Student: Which surface of the target does this binder cover?

Tutor: A mostly helical face, with an adjoining strand and loops, on a putative pre-16S rRNA nuclease from Myxococcia. The binder is a helical, 90-residue minibinder. All structures and outcomes here are computer predictions, not measurements.

Student: The target's sequence is: MPRRVVAVDLGTRRMGVAVTDGLGLTAQPHATIERHGGQRDLDAIAAVVKQFDAERVVLGLPLDPEGRAGRAARSAEAFAERLRAVLTVPVEMIDESFSTVEATEVLLAADMSREKRKQVIDRVAAAIILQRWLAARPVLPESAP

The starting binder is: MEELRRIARRVFRMYEARLRDADEYERNNDDDSPAGRQLKRVKRDFRRDYRELRRAARETDDENFMENIIIRAAAWIVPVGQEIRAAEAR

Co-folded model of the target and the binder:
């Protein structure tokens, strides 16, 4: 059975979390975690990793429209380094440029209220990050046929 | 719950439209590139999960579960659109 993968959309006030299903095929929204800063944020993600016995954490890397690493991307990289220090599994970063914008557009087109969009957007973004990771990973040959 | 069901129906219509876009690309292009093969794989999984999500939406009266269904559907629509655009750009 494939081990789970945890994806995190790292916001300033909240973190969206998604986890792969038991077959490793789809991204399942899991939680929105309020950020408190410091070790508490790291411990919250570590708890999710432990809960699902995850083999990997994937963080979104919010590049600017030109593909450059601005303040948000550098903050995410710094968070990843701190997370690596407390976890025993790899932390990988994936380009998430425009994922939140595109998610907002879908929810707006579905006529979701502003308040509801605020409640769900972090989990949607995390699920998109995880779906992108799943789609981009190399497909290795399975045994047989 | 009435609001969430209305939103889910709209998201499912967008999901169906994205499936049609992917089907149209595949019919009109003999794309054996890595991007084209990737779109085929994503489309197969996208169509399969659609069936599960539609059934789950009909059967549940739990608002949290319905919200999860909406989130899962929206999270599919975005990457499939990106894969189509990537294949077209090539």
């Amino acid at each position: 059975m494939p081990r789970r993968v945890v994806a995190v959309d790292l916001g300033t006030r909240r973190m969206g979390v998604a986890v792969t299903d038991g077959l490793g095929l789809t991204a399942q929204p899991h939680a929105t975690i309020e950020r408190h800063g410091g070790q508490r944020d790291l411990d919250a993600i570590a708890a999710v990793v432990k809960q699902f016995d995850a083999e990997r954490v994937v963080l979104g890397l919010p590049l600017d429209p030109e593909g450059r690493a601005g303040r948000a991307a550098r903050s995410a990289e710094a968070f990843a380094e701190r997370l690596r220090a407390v976890l025993t599994v790899p932390v990988e970063m994936i380009d998430e440029s425009f994922s939140t914008v595109e998610a907002t557009e879908v929810l707006l087109a579905a006529d979701m209220s502003r308040e509801k969009r605020k409640q769900v957007i972090d989990r949607v973004a995390a699920a998109i990050i995880l779906q992108r990771w799943l789609a981009a990973r190399p497909v290795l040959p399975e045994s047989a046929p | 719950m009435e609001e969430l069901r209305r939103i889910a129906r709209r998201v499912f219509r967008m999901y169906e439209a994205r499936l049609r876009d992917a089907d149209e690309y595949e019919r009109n292009n003999d794309d054996d590139s890595p991007a084209g093969r990737q779109l085929k794989r994503v489309k197969r999984d996208f169509r399969r999960d659609y069936r599960e999500l539609r059934r789950a939406a009909r059967e549940t009266d739990d608002e949290n579960f319905m919200e999860n269904i909406i989130i899962r559907a929206a999270a599919w629509i975005v990457p499939v659109g990106q894969e189509i655009r990537a294949a077209e750009a090539r």

Each round changes the template, meaning the best design so far. What do Ile7Thr and Asp61Gly do?

Tutor: Together they are predicted to improve binding, and both enter the template. In helix 1, Thr7 rests against the target's Met112 just as isoleucine does, while loop position 61 has no lasting target contact either way. The contacts don't explain the gain.

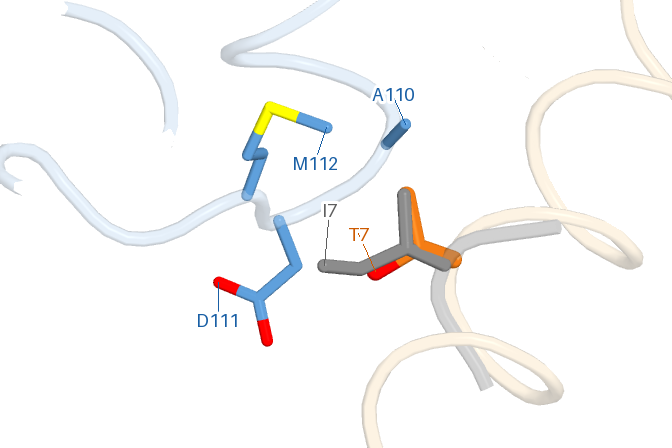
Ile7Thr is shown with the old side chain gray, the new one orange, and target residues Ala110, Asp111 and Met112 blue. These views use one predicted model apiece and draw its polar contacts as dashes; the text counts only contacts that most of the models share.

Student: What about Val11Trp in helix 1?

Tutor: That design is far less likely to bind, by the model. Valine only grazes the target's Ala110, and with tryptophan the binder cannot be placed reliably. There may be no room for a large ring.

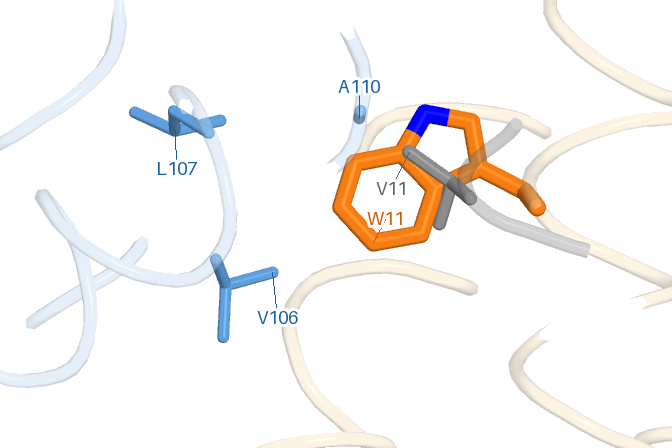
Val11Trp is shown with target residues Val106, Leu107 and Ala110.

Student: And Glu3Arg with Ala75Pro?

Tutor: The pair is predicted to destabilize the complex severely. In the template, Glu3 brushes the target's Ser113 and Ala75 sits against its Ala127; the variant has no dependable bound structure. Proline probably disrupts helix 3, though neither change is tested alone.

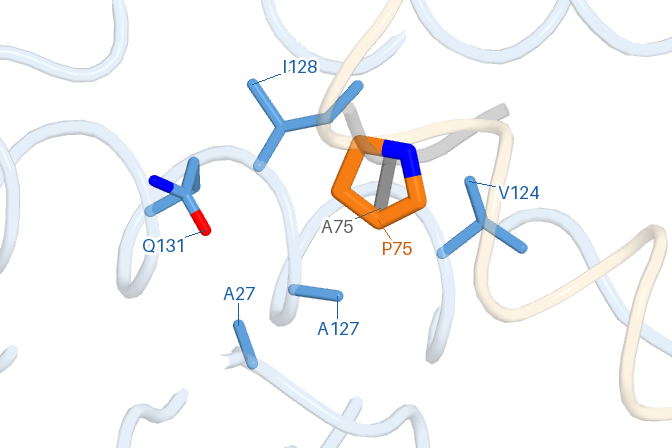
Ala75Pro appears with target residues Val124, Ala127 and Ile128.

Student: How does Arg72Glu, in helix 3, fare?

Tutor: It is predicted to impair binding greatly. Arginine lies against Gln28 and Pro29 on the target's strand, which glutamate hardly reaches. A new hydrogen bond from binder Gln82 to target Arg132 does not compensate.

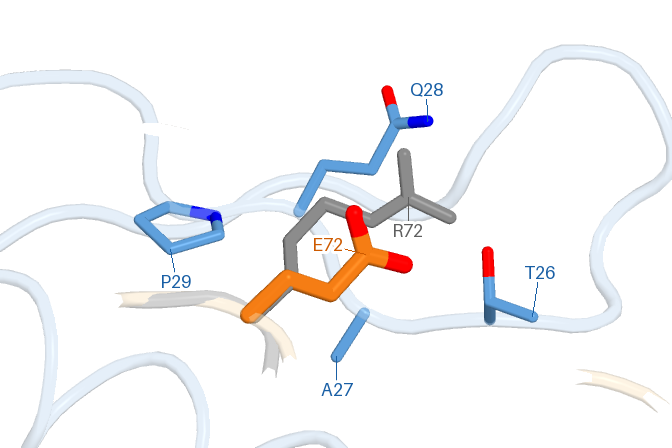
Arg72Glu appears with target residues Thr26 through Pro29.

Student: What happens with Asn68Gln?

Tutor: The model makes it less likely to bind. Asparagine, in helix 3, nestles against the target's Pro29, whereas glutamine only skims it. The longer side chain seems to fit less well.

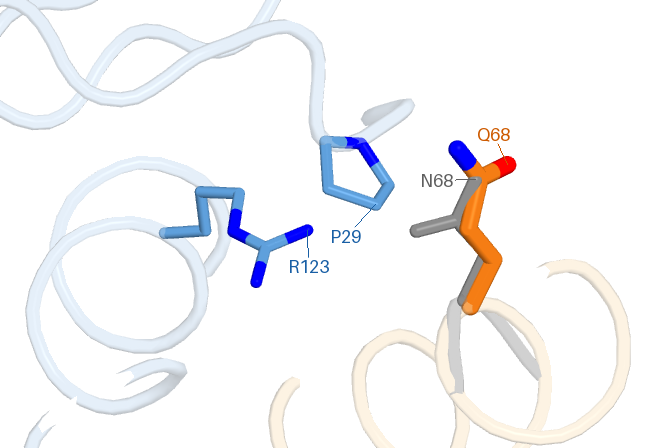
Asn68Gln is drawn with target residues Pro29 and Arg123.

Student: And Ile71Ser, a turn further along?

Tutor: It is predicted to destabilize the complex greatly. Isoleucine spans the target's Pro29, Val120, Arg123 and Val124, but serine keeps only Pro29. The binder's Glu67 also loses its salt bridge to target Arg123. Despite some new contacts elsewhere, a small polar group probably leaves this largely hydrophobic patch poorly covered.

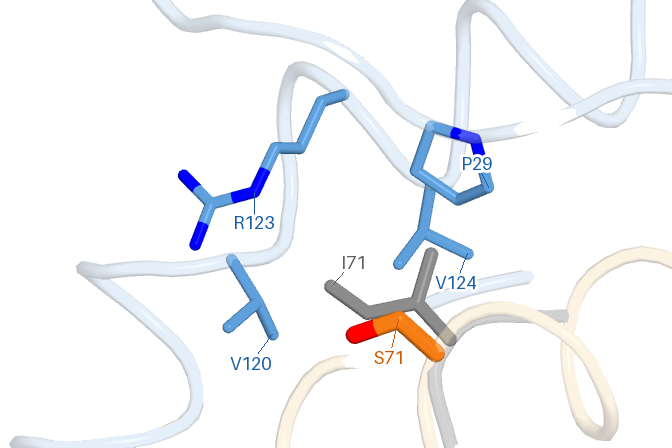
Ile71Ser is shown with target residues Pro29, Val120, Arg123 and Val124.

Student: This round combines Val11Phe and Gln82Met. What follows?

Tutor: A design far less likely to bind, by the model, with no trustworthy placement on the target. Methionine cannot reproduce Gln82's hydrogen bond to target Glu102, and phenylalanine again puts a ring near target Ala110. The tryptophan result casts suspicion on position 11, but either change could contribute.

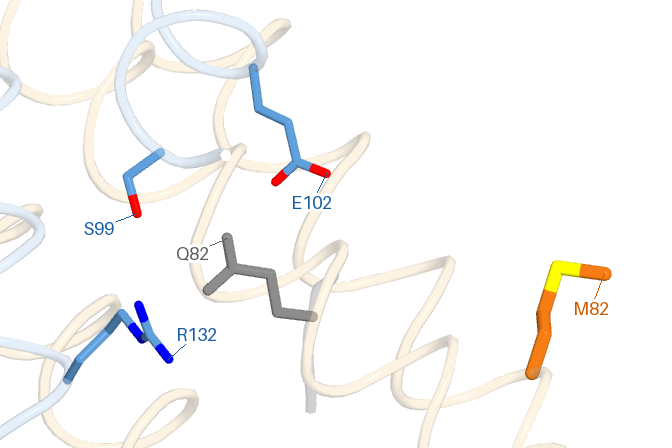
Gln82Met, overlaid on the earlier design's pose, appears with target residues Ser99, Glu102 and Arg132.

Student: What does Pro79Leu do?

Tutor: It is predicted to stabilize the complex, and joins the template. Proline touches the target's Ile128, while leucine lies along its Gln131 and Arg132. The binder also gains a backbone hydrogen bond between Trp76 and target Gln131, and a hydrogen bond from Gln82 to target Ser99. Leucine offers more nonpolar surface and restores a backbone NH, which may steady helix 3.

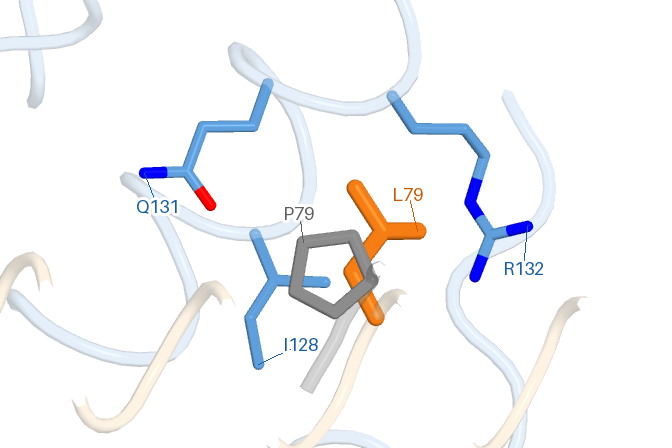
Pro79Leu is drawn with target residues Ile128, Gln131 and Arg132.

Student: What about Arg41Met in helix 2?

Tutor: Predicted binding is about the same, so the template stays. Arginine contacts the target's Ala135 and hydrogen-bonds to its backbone; methionine only brushes Ala135 and Val139. That bond apparently contributes little.

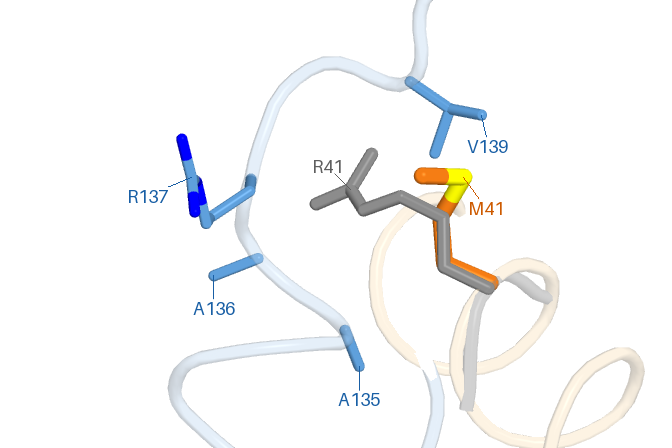
Arg41Met appears with target residues Ala135 and Val139.

Student: And Arg41Met together with Ile71Thr?

Tutor: This combination is predicted to impair binding. Met41 again makes scant contact, and Thr71 keeps the target's Pro29, Arg123 and Val124 but loses Val120. Since Arg41Met alone is neutral, the smaller, more polar threonine is the likely cause.

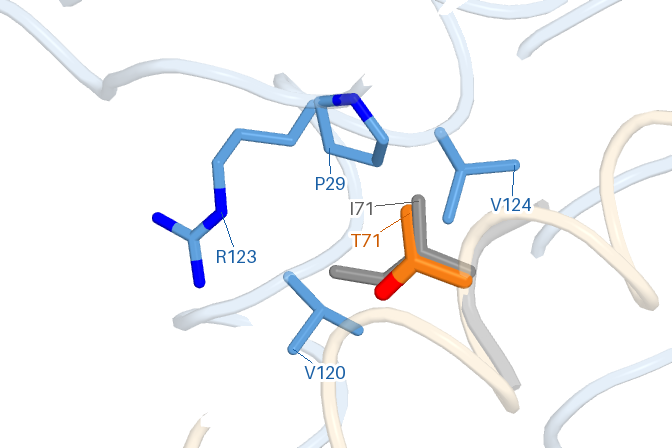
Ile71Thr is shown with target residues Pro29, Val120, Arg123 and Val124.

Student: How does Gln82Lys, in helix 3, compare?

Tutor: By the model it is more likely to bind, and it becomes the template. Glutamine hydrogen-bonds to the target's Ser99, Glu102, Arg132 and Ser97 backbone. Lysine keeps only the Ser97 bond but leans on target Phe98, while binder Leu79 gains contact with target Ile128. Its long hydrocarbon stem may suit the ring, and its charge the nearby Glu102.

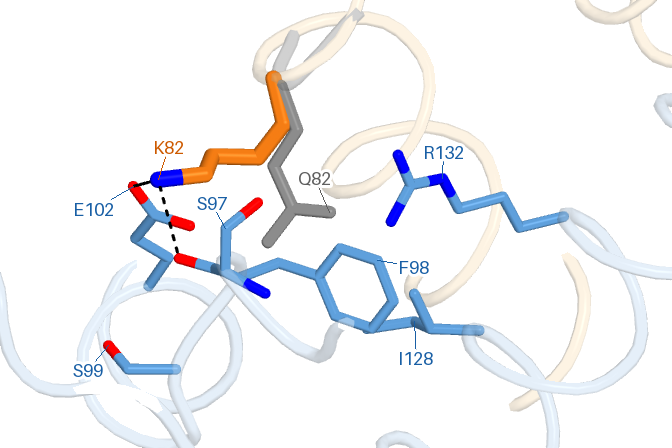
Gln82Lys is drawn with target residues Ser97, Phe98, Ser99, Glu102 and Arg132.

Student: What comes of Trp76Met?

Tutor: The predicted stability of the complex hardly moves, and tryptophan stays. Both side chains rest on the target's Gln131. The backbone hydrogen bonds to that residue disappear, perhaps offset by new contacts such as binder Arg48 with target Leu25.

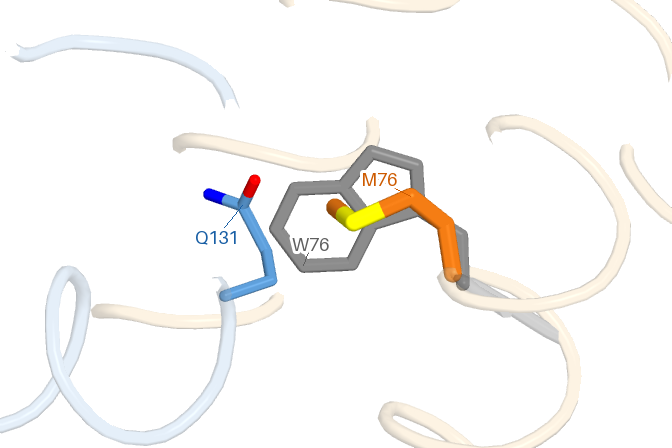
Trp76Met appears with target residue Gln131.

Student: And Met14Val with Leu79Tyr?

Tutor: They are predicted to destabilize the complex. In helix 1, Met14 covers the target's Val106, Ala109 and Ala110, while valine scarcely reaches Ala109. Tyr79 keeps target Gln131 and Arg132 and adds Ala135, but gives up Phe98 and Ile128. Either loss of hydrophobic contact could be responsible.

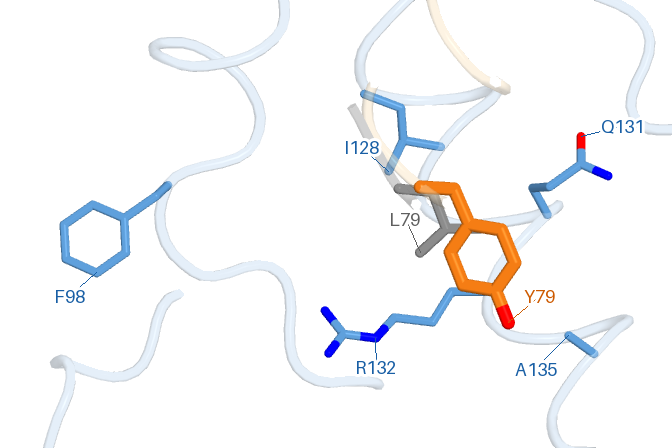
Leu79Tyr is shown with target residues Phe98, Ile128, Gln131, Arg132 and Ala135.

Student: What does Arg72Ile do?

Tutor: It is about as likely to bind, by the model, and is not carried forward. Isoleucine loses the target's Gln28 but keeps Pro29 and the backbone hydrogen bond to Gln131. Set beside glutamate, this suggests that covering Pro29 matters more than carrying a positive charge.

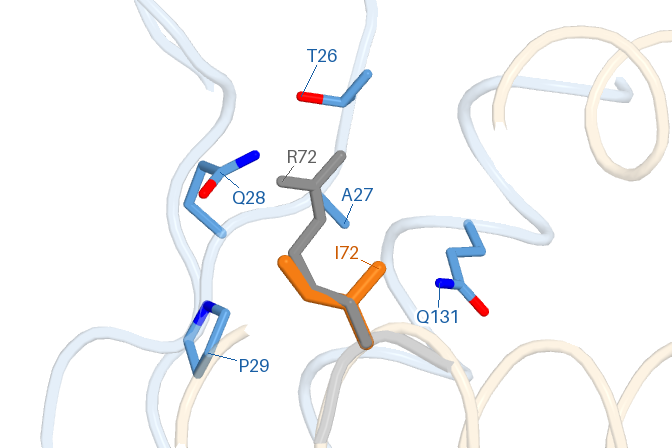
Arg72Ile is drawn with target residues Gln28, Pro29 and Gln131.

Student: How about Thr7Lys with Leu79Glu?

Tutor: Together they are predicted to impair binding severely. Lys7 meets the target's Ala110 and Asp111, where threonine only grazes Ala110 and Met112, and binder Arg10 stops resting on Ala110 and Asp111. Glu79 forms a salt bridge with target Arg132 but loses Phe98 and Gln131. Displacing Arg10 or putting a charge against hydrophobic Ile128 on the target might outweigh that bridge.

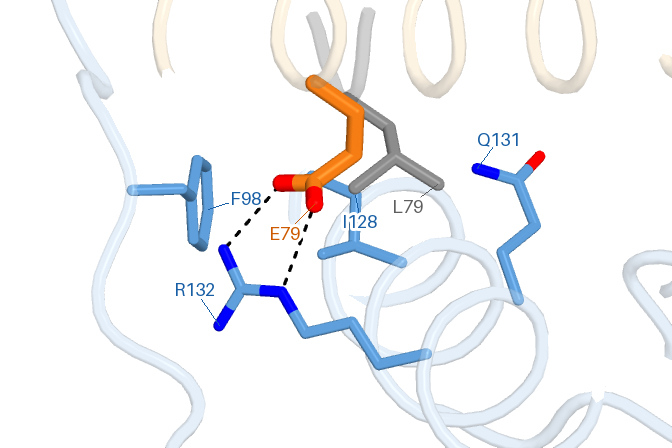
Leu79Glu appears with target residues Phe98, Ile128, Gln131 and Arg132.

Student: And Ile71Asp with Ala75Phe?

Tutor: The model finds this design far less likely to bind. Asp71 gains a salt bridge to the target's Arg123 but abandons Val120 and Val124. Phe75 extends alanine's contacts with target Ala127 and Ile128 to Val124 and Gln131. Burying a charge is probably costly, and the ring may crowd the interface, but their effects cannot be separated.

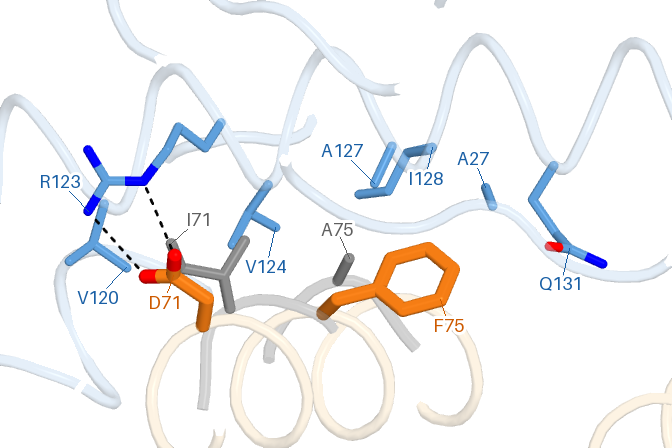
Ile71Asp and Ala75Phe are shown with target residues Val120, Arg123, Val124, Ala127 and Ile128.

Student: What about Asn68Leu?

Tutor: It leaves predicted binding essentially unchanged, so asparagine stays. Both sit against the target's Pro29. Leucine branches at the same point as asparagine, unlike glutamine, so shape may count for more than polarity here.

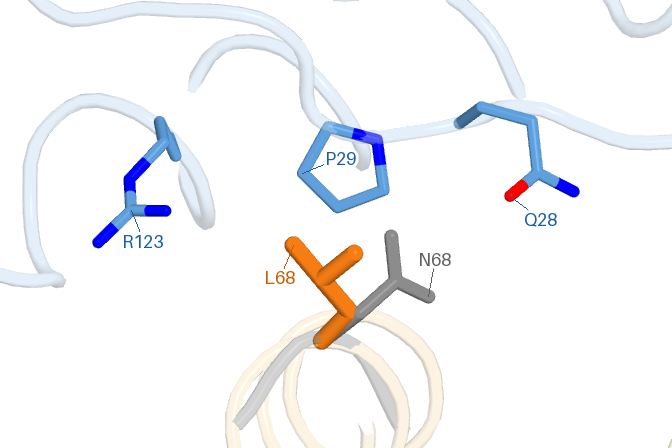
Asn68Leu is drawn with target residues Gln28, Pro29 and Arg123.

Student: Which design is best overall?

Tutor: The one carrying Ile7Thr, Asp61Gly, Pro79Leu and Gln82Lys, which by the model is far more likely to bind than the starting binder. Its sequence is: MEELRRTARRVFRMYEARLRDADEYERNNDDDSPAGRQLKRVKRDFRRDYRELRRAARETGDENFMENIIIRAAAWIVLVGKEIRAAEAR

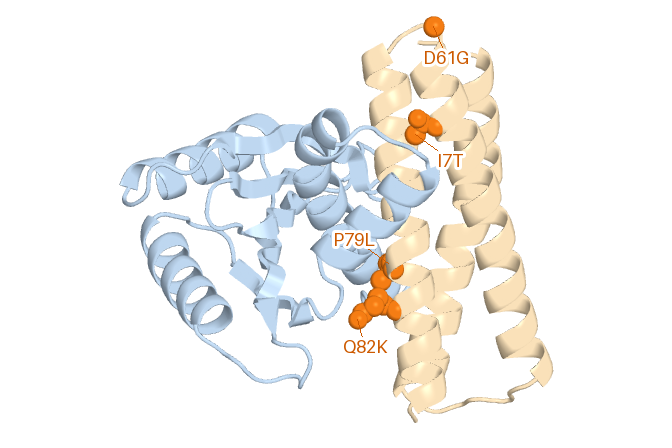
The whole final complex has the target in pale blue, the binder in pale orange, and side chains that differ from the start as orange spheres.

Student: So what does this target want from a binder?

Tutor: The predictions favor a hydrophobic face on helix 3: isoleucine at 71 against the target's Pro29, Val120 and Val124, and leucine at 79 reaching its Phe98 and Ile128. Position 75 probably needs to stay small, although its replacements come only in pairs. Lysine is preferred to glutamine at 82, and positions 68 and 72 do best with side chains that stay against target Pro29.

Around this core, the best design keeps Met14 on the target's Val106, Ala109 and Ala110. Salt bridges, whose value is not tested directly, join binder Arg10 to target Asp111, Glu67 to Lys116 and Arg123, Glu83 to Arg132, and Arg85 to Glu102. Binder positions 41 and 76 tolerate methionine.

The predictions disfavor small or polar residues at 71, glutamate at 72, glutamine at 68 and large rings at 11. Less certainly, they argue against proline or phenylalanine at 75, a shorter side chain at 14, and tyrosine or glutamate at 79. Both designs that trade hydrophobic contact in the core for a new salt bridge fare far worse in the model.